The target is the protein component of ribonuclease P from Mycoplasma.

Target sequence: MKKKYRLLKRPDFEKTLKRGTKVSSSNFICYYLKDLSSLNIRIGIIIPKKKCKSSPNRKYLKRLFWAFSREENLNFFPKVKCVFFYRSEFLQNFSKKRVNFEEMRLDFLSVVLRIENRVNK

Starting nanobody (both chains are numbered sequentially, with no antibody numbering scheme): QVQLVESGGALVQPGGSLRLSCAASGFTFRPLLMRWYRQAPGKEREWVAGMLRISGRTSYEDSVKGRFTISRDDARNTVYLQMNSLKPEDTAVYYCNVFDGREYWGQGTQVTVSS

All structures and binding changes here are computational predictions, not experimental observations.

## Variant 1

What verdict would you give L33I, L52F, S59V and E103D together in the starting nanobody? Very unfavourable; predicted binding falls far, and the starting design remains the parent.

In CDR1, I33 keeps leucine's contacts with target F76, L109 and L113. In CDR2, F52 trades target F77 for L113, and V59 cannot make serine's hydrogen bond to target N75. In CDR3, the shorter D103 keeps the salt bridge to target R105 but leaves L106. These losses may matter, but no single change can be blamed.

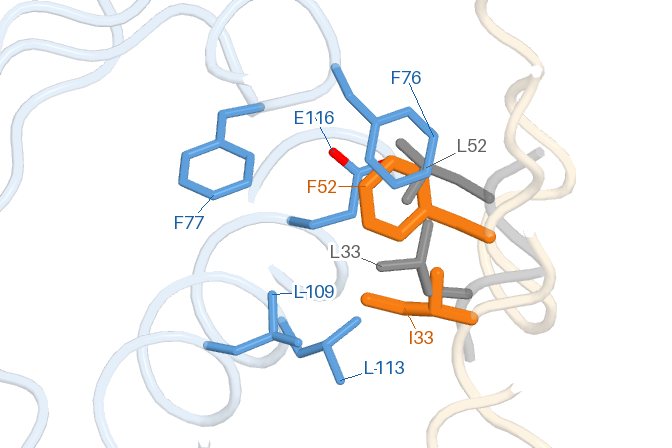
L52F and L33I near target F76, L109 and L113, with old side chains gray, new ones orange and target residues blue. These views use one predicted model apiece and draw its polar contacts as dashes; the text counts only contacts that most of the models share.

## Variant 2

Is E103M worth pursuing for binding? No, it is predicted to bind worse, so the parent stays.

The binder's E103 pairs with R105 on a target helix and rests against L106. Methionine keeps the L106 contact and removes a like-charge approach to target E102, but gives up the salt bridge. Binder L33 also loses target L113. The charge pair seems to be worth more than relief from the repulsion.

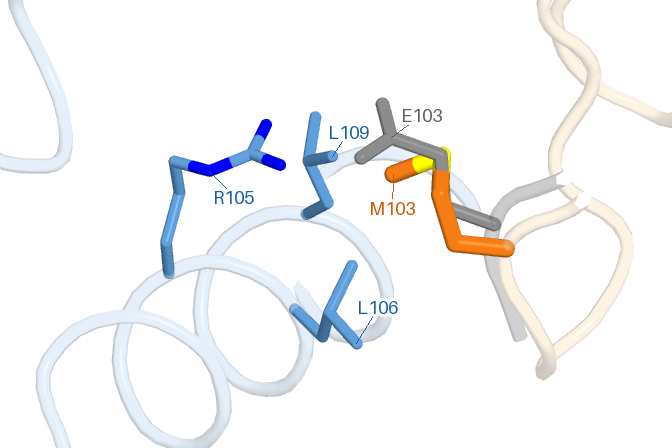
E103M beside target R105, L106 and L109.

## Variant 3

In the model, do L33F, S55G, S59L and F99M tighten or loosen the complex? They loosen it greatly and are discarded.

No reliable binding arrangement emerges, so only the old contacts offer clues. In CDR3, F99 covers target L106, L109, S110 and L113, a largely nonpolar patch that L33 shares. In CDR2, S55 and S59 hydrogen-bond to target E116 and N75, which glycine and leucine side chains cannot do. Any of these changes could contribute.

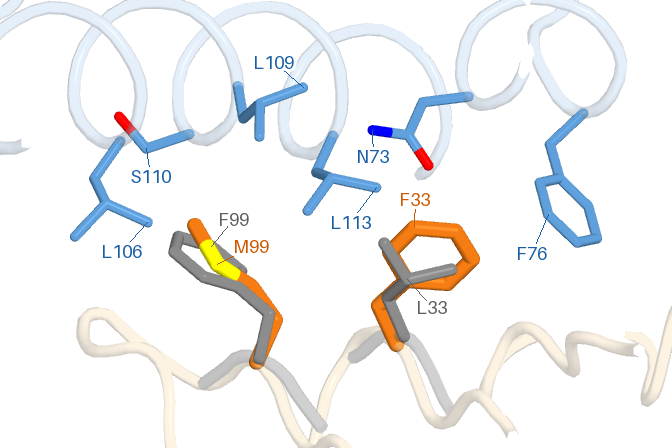
F99M and L33F with target F76, L106, L109 and L113.

## Variant 4

What's the likely effect of L52N, I54L, F99I and E103S? A large predicted loss in binding, leaving the parent in place.

The model cannot place this variant with confidence. Asparagine puts a polar group where L52 meets target F76 and F77, and leucine reshapes the CDR2 side chain that touches target N117. CDR3 gives up both the F99 ring and the charge that pairs with target R105. The separate costs are unknown.

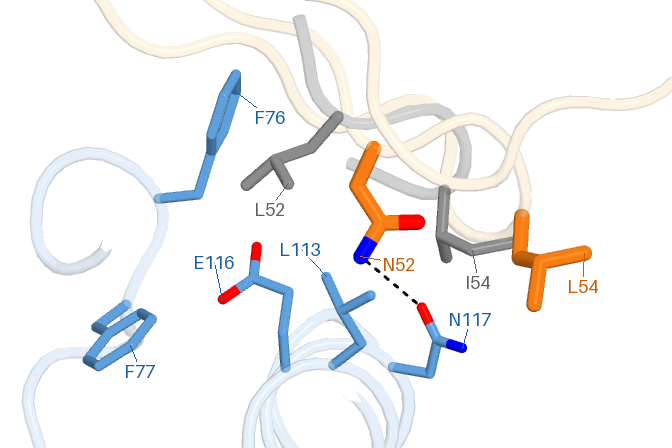
L52N and I54L near target F76, F77, E116 and N117.

## Variant 5

How would you judge L33Y, I54Y, S55E and E103G? Very unfavourable; computed binding drops sharply, and none is kept.

Again the pose is too uncertain to read. The tyrosines may crowd the spaces that L33 and I54 fill against target L109 and N117. S55E replaces a hydrogen-bond partner of target E116 with a like charge, and glycine at 103 cannot pair with target R105.

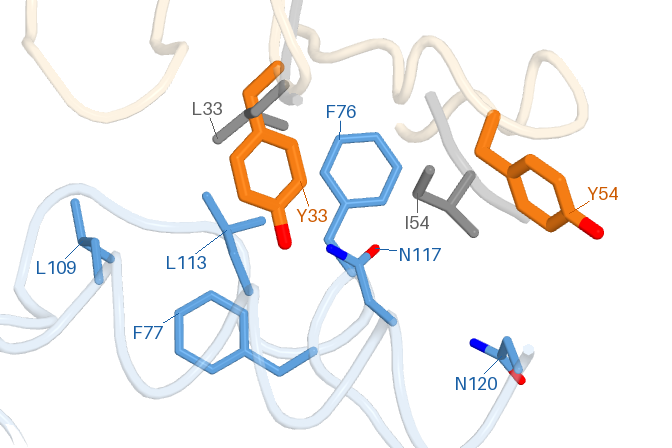
L33Y and I54Y near target F76, L109, L113 and N117.

## Variant 6

Is L52F alone worth pursuing? Yes, it is predicted to bind better and becomes the parent.

Leucine at this CDR2 position touches target F76, F77 and E116. Phenylalanine keeps F76 and E116 and reaches L113 in place of F77, while the binder's framework Y37 gains a hydrogen bond to target N73. The broad ring plausibly fills the nonpolar space between F76 and L113 better. Variant 1 thus contained a helpful change that its companions masked.

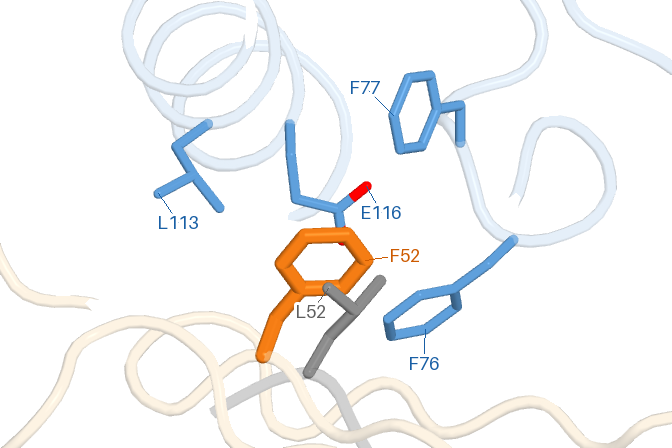
L52F among target F76, F77, L113 and E116.

## Variant 7

Does E103W tighten or loosen the modelled complex? It loosens it greatly, and E103 stays.

Tryptophan lies against target E72, R105 and L109, but the R105 salt bridge and L106 contact disappear. Binder L33 also loses target L109 and L113, and Y37 loses its bond to N73. As with methionine, the missing charge probably hurts, and the bulky ring may also disturb the neighbouring packing.

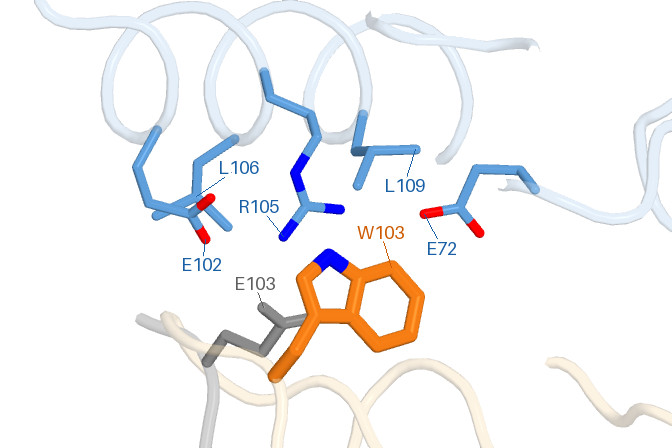
E103W with target E72, R105, L106 and L109.

## Variant 8

What would you expect from G50L with E103D? A large loss in predicted binding, so the parent stands.

G50 in CDR2 only grazes target F76, whereas leucine presses against F76 and N73. D103 retains glutamate's contacts this time. Elsewhere, binder L33 loses F76, R35 switches its salt bridge from target E72 to E71, and Y37 loses N73. Added bulk at 50 may shift the interface, though the aspartate could share the blame.

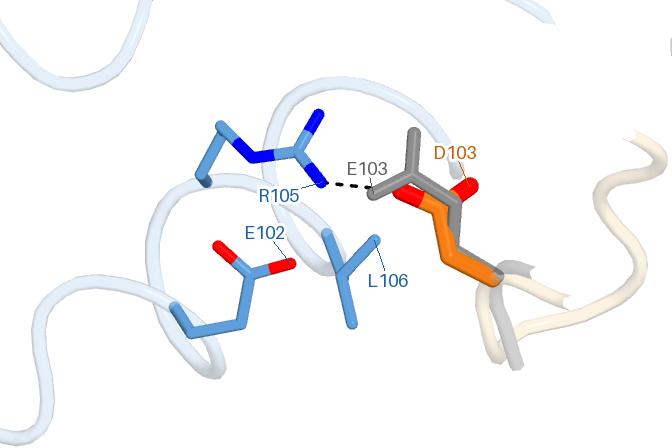
E103D beside target E102, R105 and L106.

## Variant 9

What verdict would you give T58F, S59N, F99P and E103Q? Very unfavourable; predicted binding goes far down, and all are dropped.

No dependable complex is found. In the parent, CDR2's T58 only brushes target F76, while S59 lies against it. In CDR3, proline removes the ring covering target L106 and L109 and constrains the backbone, and neutral glutamine cannot form the R105 salt bridge. Those are plausible causes, but neither is isolated.

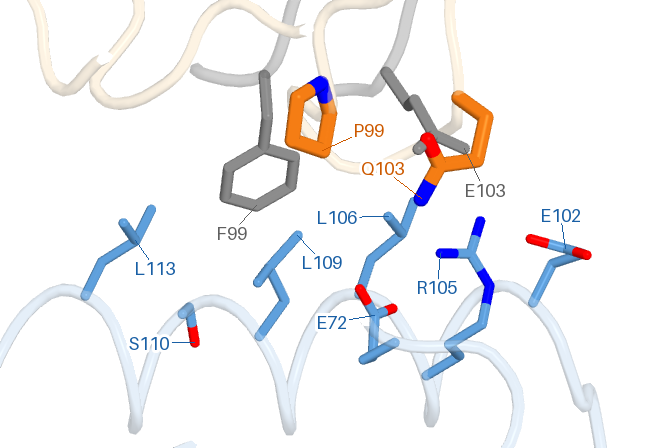
F99P and E103Q laid onto the parent's pose, near target R105, L106, L109 and L113.

## Variant 10

Is G50N worth pursuing? No, it is predicted to bind far worse, and G50 stays.

Asparagine makes fuller contact with target F76 than glycine does, but the binder's R57 in CDR2 loses its packing on that ring, and Y37 loses its bond to N73. Together with the leucine variant, this suggests that position 50 has little room for a side chain, polar or not.

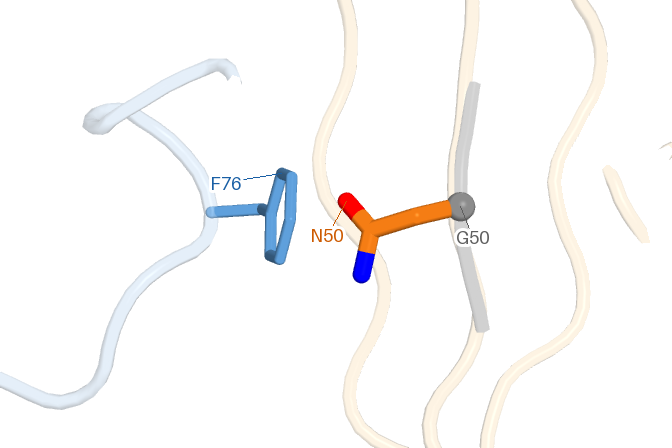
G50N next to target F76.

## Variant 11

In the model, do L32R and S59G tighten or loosen the complex? They tighten it, and this variant becomes the parent.

L32 in CDR1 scarcely reaches target L113, while arginine lies against it, probably using the nonpolar stem of its long side chain. Glycine at 59 gives up most of serine's contact with target F76, and binder Y37 loses its bond to N73. Better coverage of L113 may explain the gain, but neither change is tested alone.

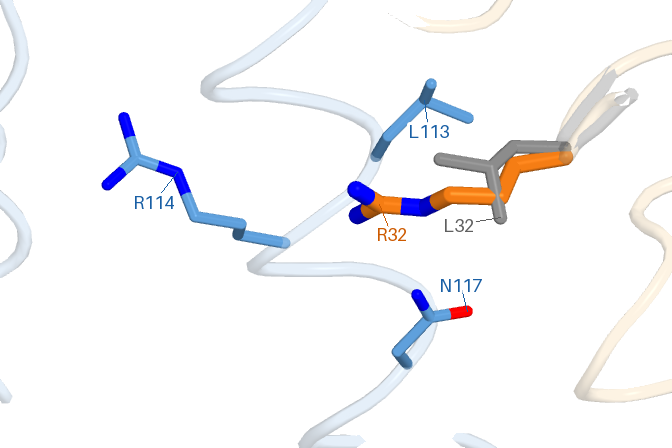
L32R near target L113, R114 and N117.

## Variant 12

What's the likely effect of R32E, F52S, R57N and F99A? A large predicted loss; the parent is unchanged.

The model finds no convincing pose. In the parent, R32, F52 and F99 all touch target L113, while R57 hydrogen-bonds to the backbone of target F76 and forms a salt bridge with E116. Removing both rings and both positive charges probably strips away too much of the interface.

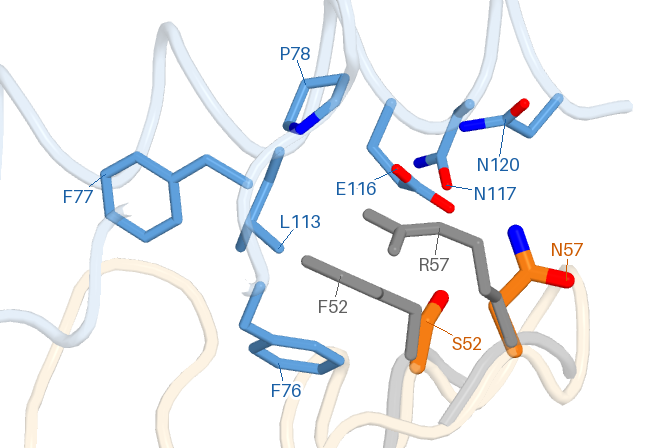
R57N and F52S laid onto the parent's pose, near target F76, L113 and E116.

## Variant 13

How would you judge F52R? Very unfavourable; computed binding falls steeply, so F52 stays.

Arginine keeps the ring's neighbours and adds contact with target F77, a hydrogen bond to the F76 backbone and a salt bridge to E116. However, binder R57 loses its own bridge to E116. The arginines may compete, and burying a charge beside F76 and L113 is probably costly. More contacts need not mean a better design.

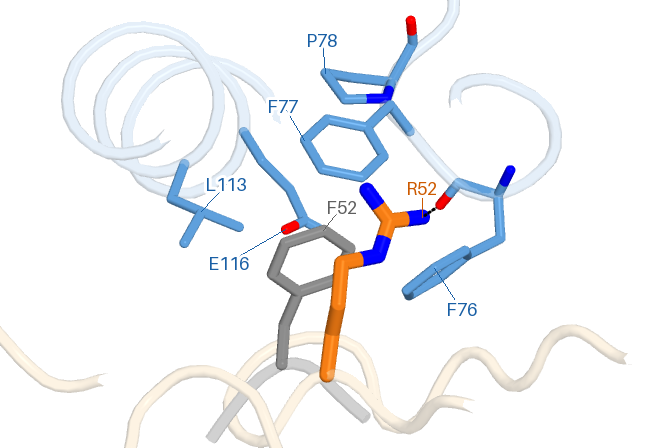
F52R among target F76, F77, L113 and E116.

## Variant 14

Is T58D worth pursuing for binding? Not on its own; predicted binding is about the same, and the parent stays.

Threonine and aspartate both just skim target F76, so the new CDR2 charge has little to act on. Binder I54 loses target N117 and R57 loses its bond to the F76 backbone, with no evident net cost.

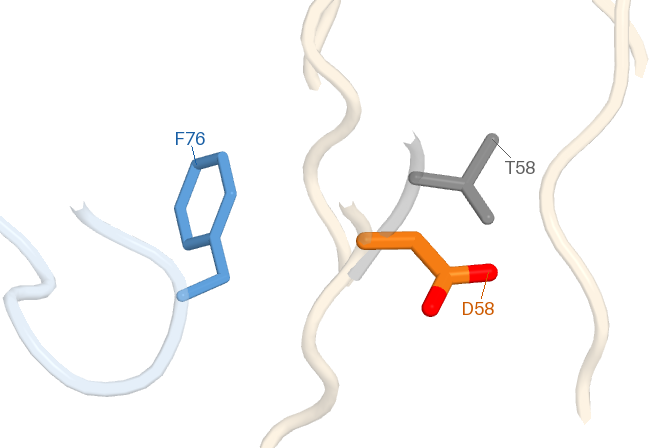
T58D near target F76.

## Variant 15

Do D100N and G101S tighten or loosen the modelled complex? Neither; it is essentially unchanged, and the parent is retained.

In CDR3, position 100 has no lasting target contact before or after, and serine at 101 loses only glycine's faint touch on target L106. Both seem to lie outside the working surface.

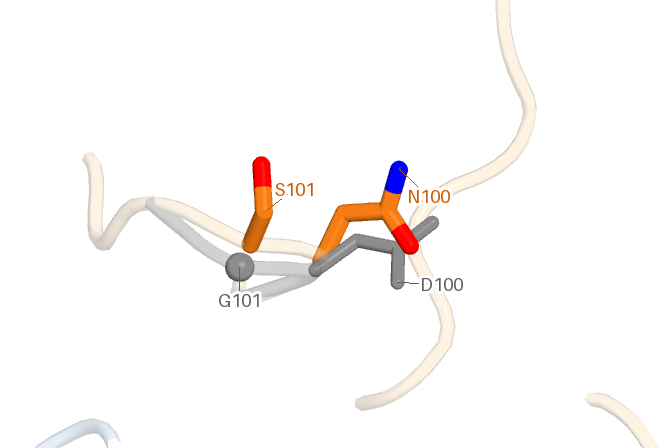
G101S and D100N, with no target residue close enough to draw.

## Variant 16

What would you expect from R30N? No real change in predicted binding, so the parent holds.

Neither arginine nor asparagine makes steady contact with the target from this CDR1 position. Binder R35 and Y37 gain hydrogen bonds to target N73, and S55 packs against E116, but these bring no clear benefit.

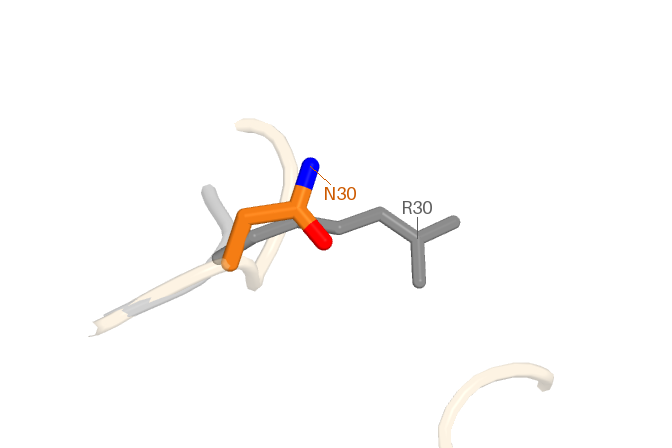
R30N, with no target residue close enough to draw.

## Variant 17

What verdict would you give R30N, P31A, T58D and D100N together? Favourable; predicted binding goes up, and all are carried forward.

Positions 30, 31 and 100 stay clear of the target, and 58 still only grazes F76. The gains are in the binder's framework: Y37 hydrogen-bonds to the backbone of target E71, and R45 forms a salt bridge with that loop residue. The changed residues' own contacts do not explain this. Replacing proline might relax CDR1, but P31A is never tested alone.

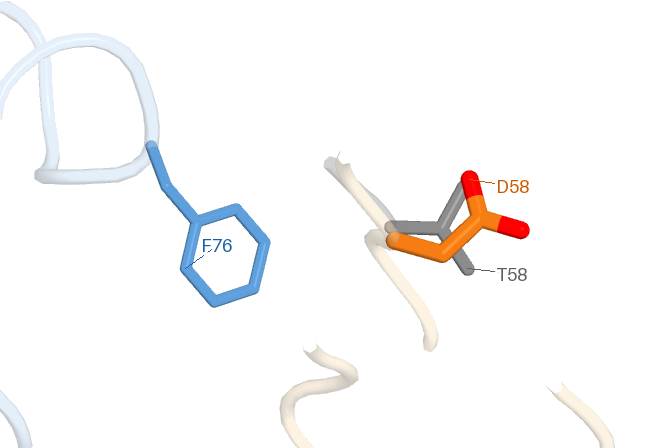
T58D beside target F76.

## What the target wants

Variant 17 is the best design overall, with a confidently modelled interface and much better predicted binding than the start. It carries R30N, P31A, L32R, L52F, T58D, S59G and D100N.

Final sequence: QVQLVESGGALVQPGGSLRLSCAASGFTFNARLMRWYRQAPGKEREWVAGMFRISGRDGYEDSVKGRFTISRDDARNTVYLQMNSLKPEDTAVYYCNVFNGREYWGQGTQVTVSS

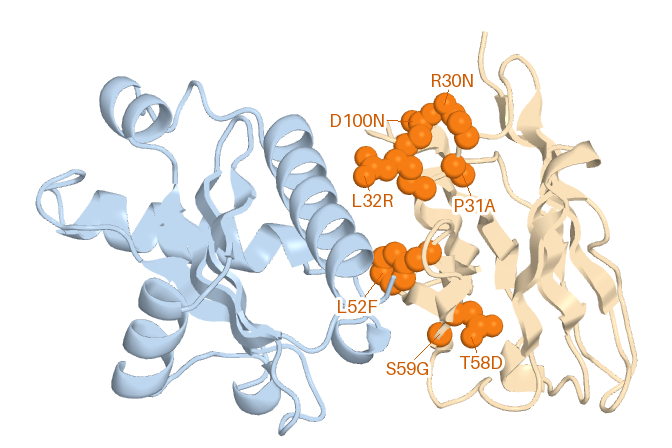
The whole final complex, with the target pale blue, the binder pale orange and side chains that differ from the start as orange spheres.

The predictions favour nonpolar coverage of the helical surface formed by target F76, L106, L109 and L113. Binder L33, W47, F52 and F99 supply it, with R32 also lying against L113. The clearest evidence is at 52, where phenylalanine beats leucine and arginine does far worse. The case for keeping L33 and F99 rests on their contacts and on variants with several changes.

Around that patch, the predictions favour matched polar partners, above all binder E103 for target R105. The best design also pairs R35 with target E72, Y37 and R45 with E71, and S55 and R57 with E116, although these are not tested individually.

They favour glycine at 50 and accept it at 59, while positions 30, 31, 58 and 100 tolerate the substitutions in the final design. The changes to avoid are a side chain at 50, a positive charge at 52, an uncharged or bulky replacement at 103, and altering several core contacts at once.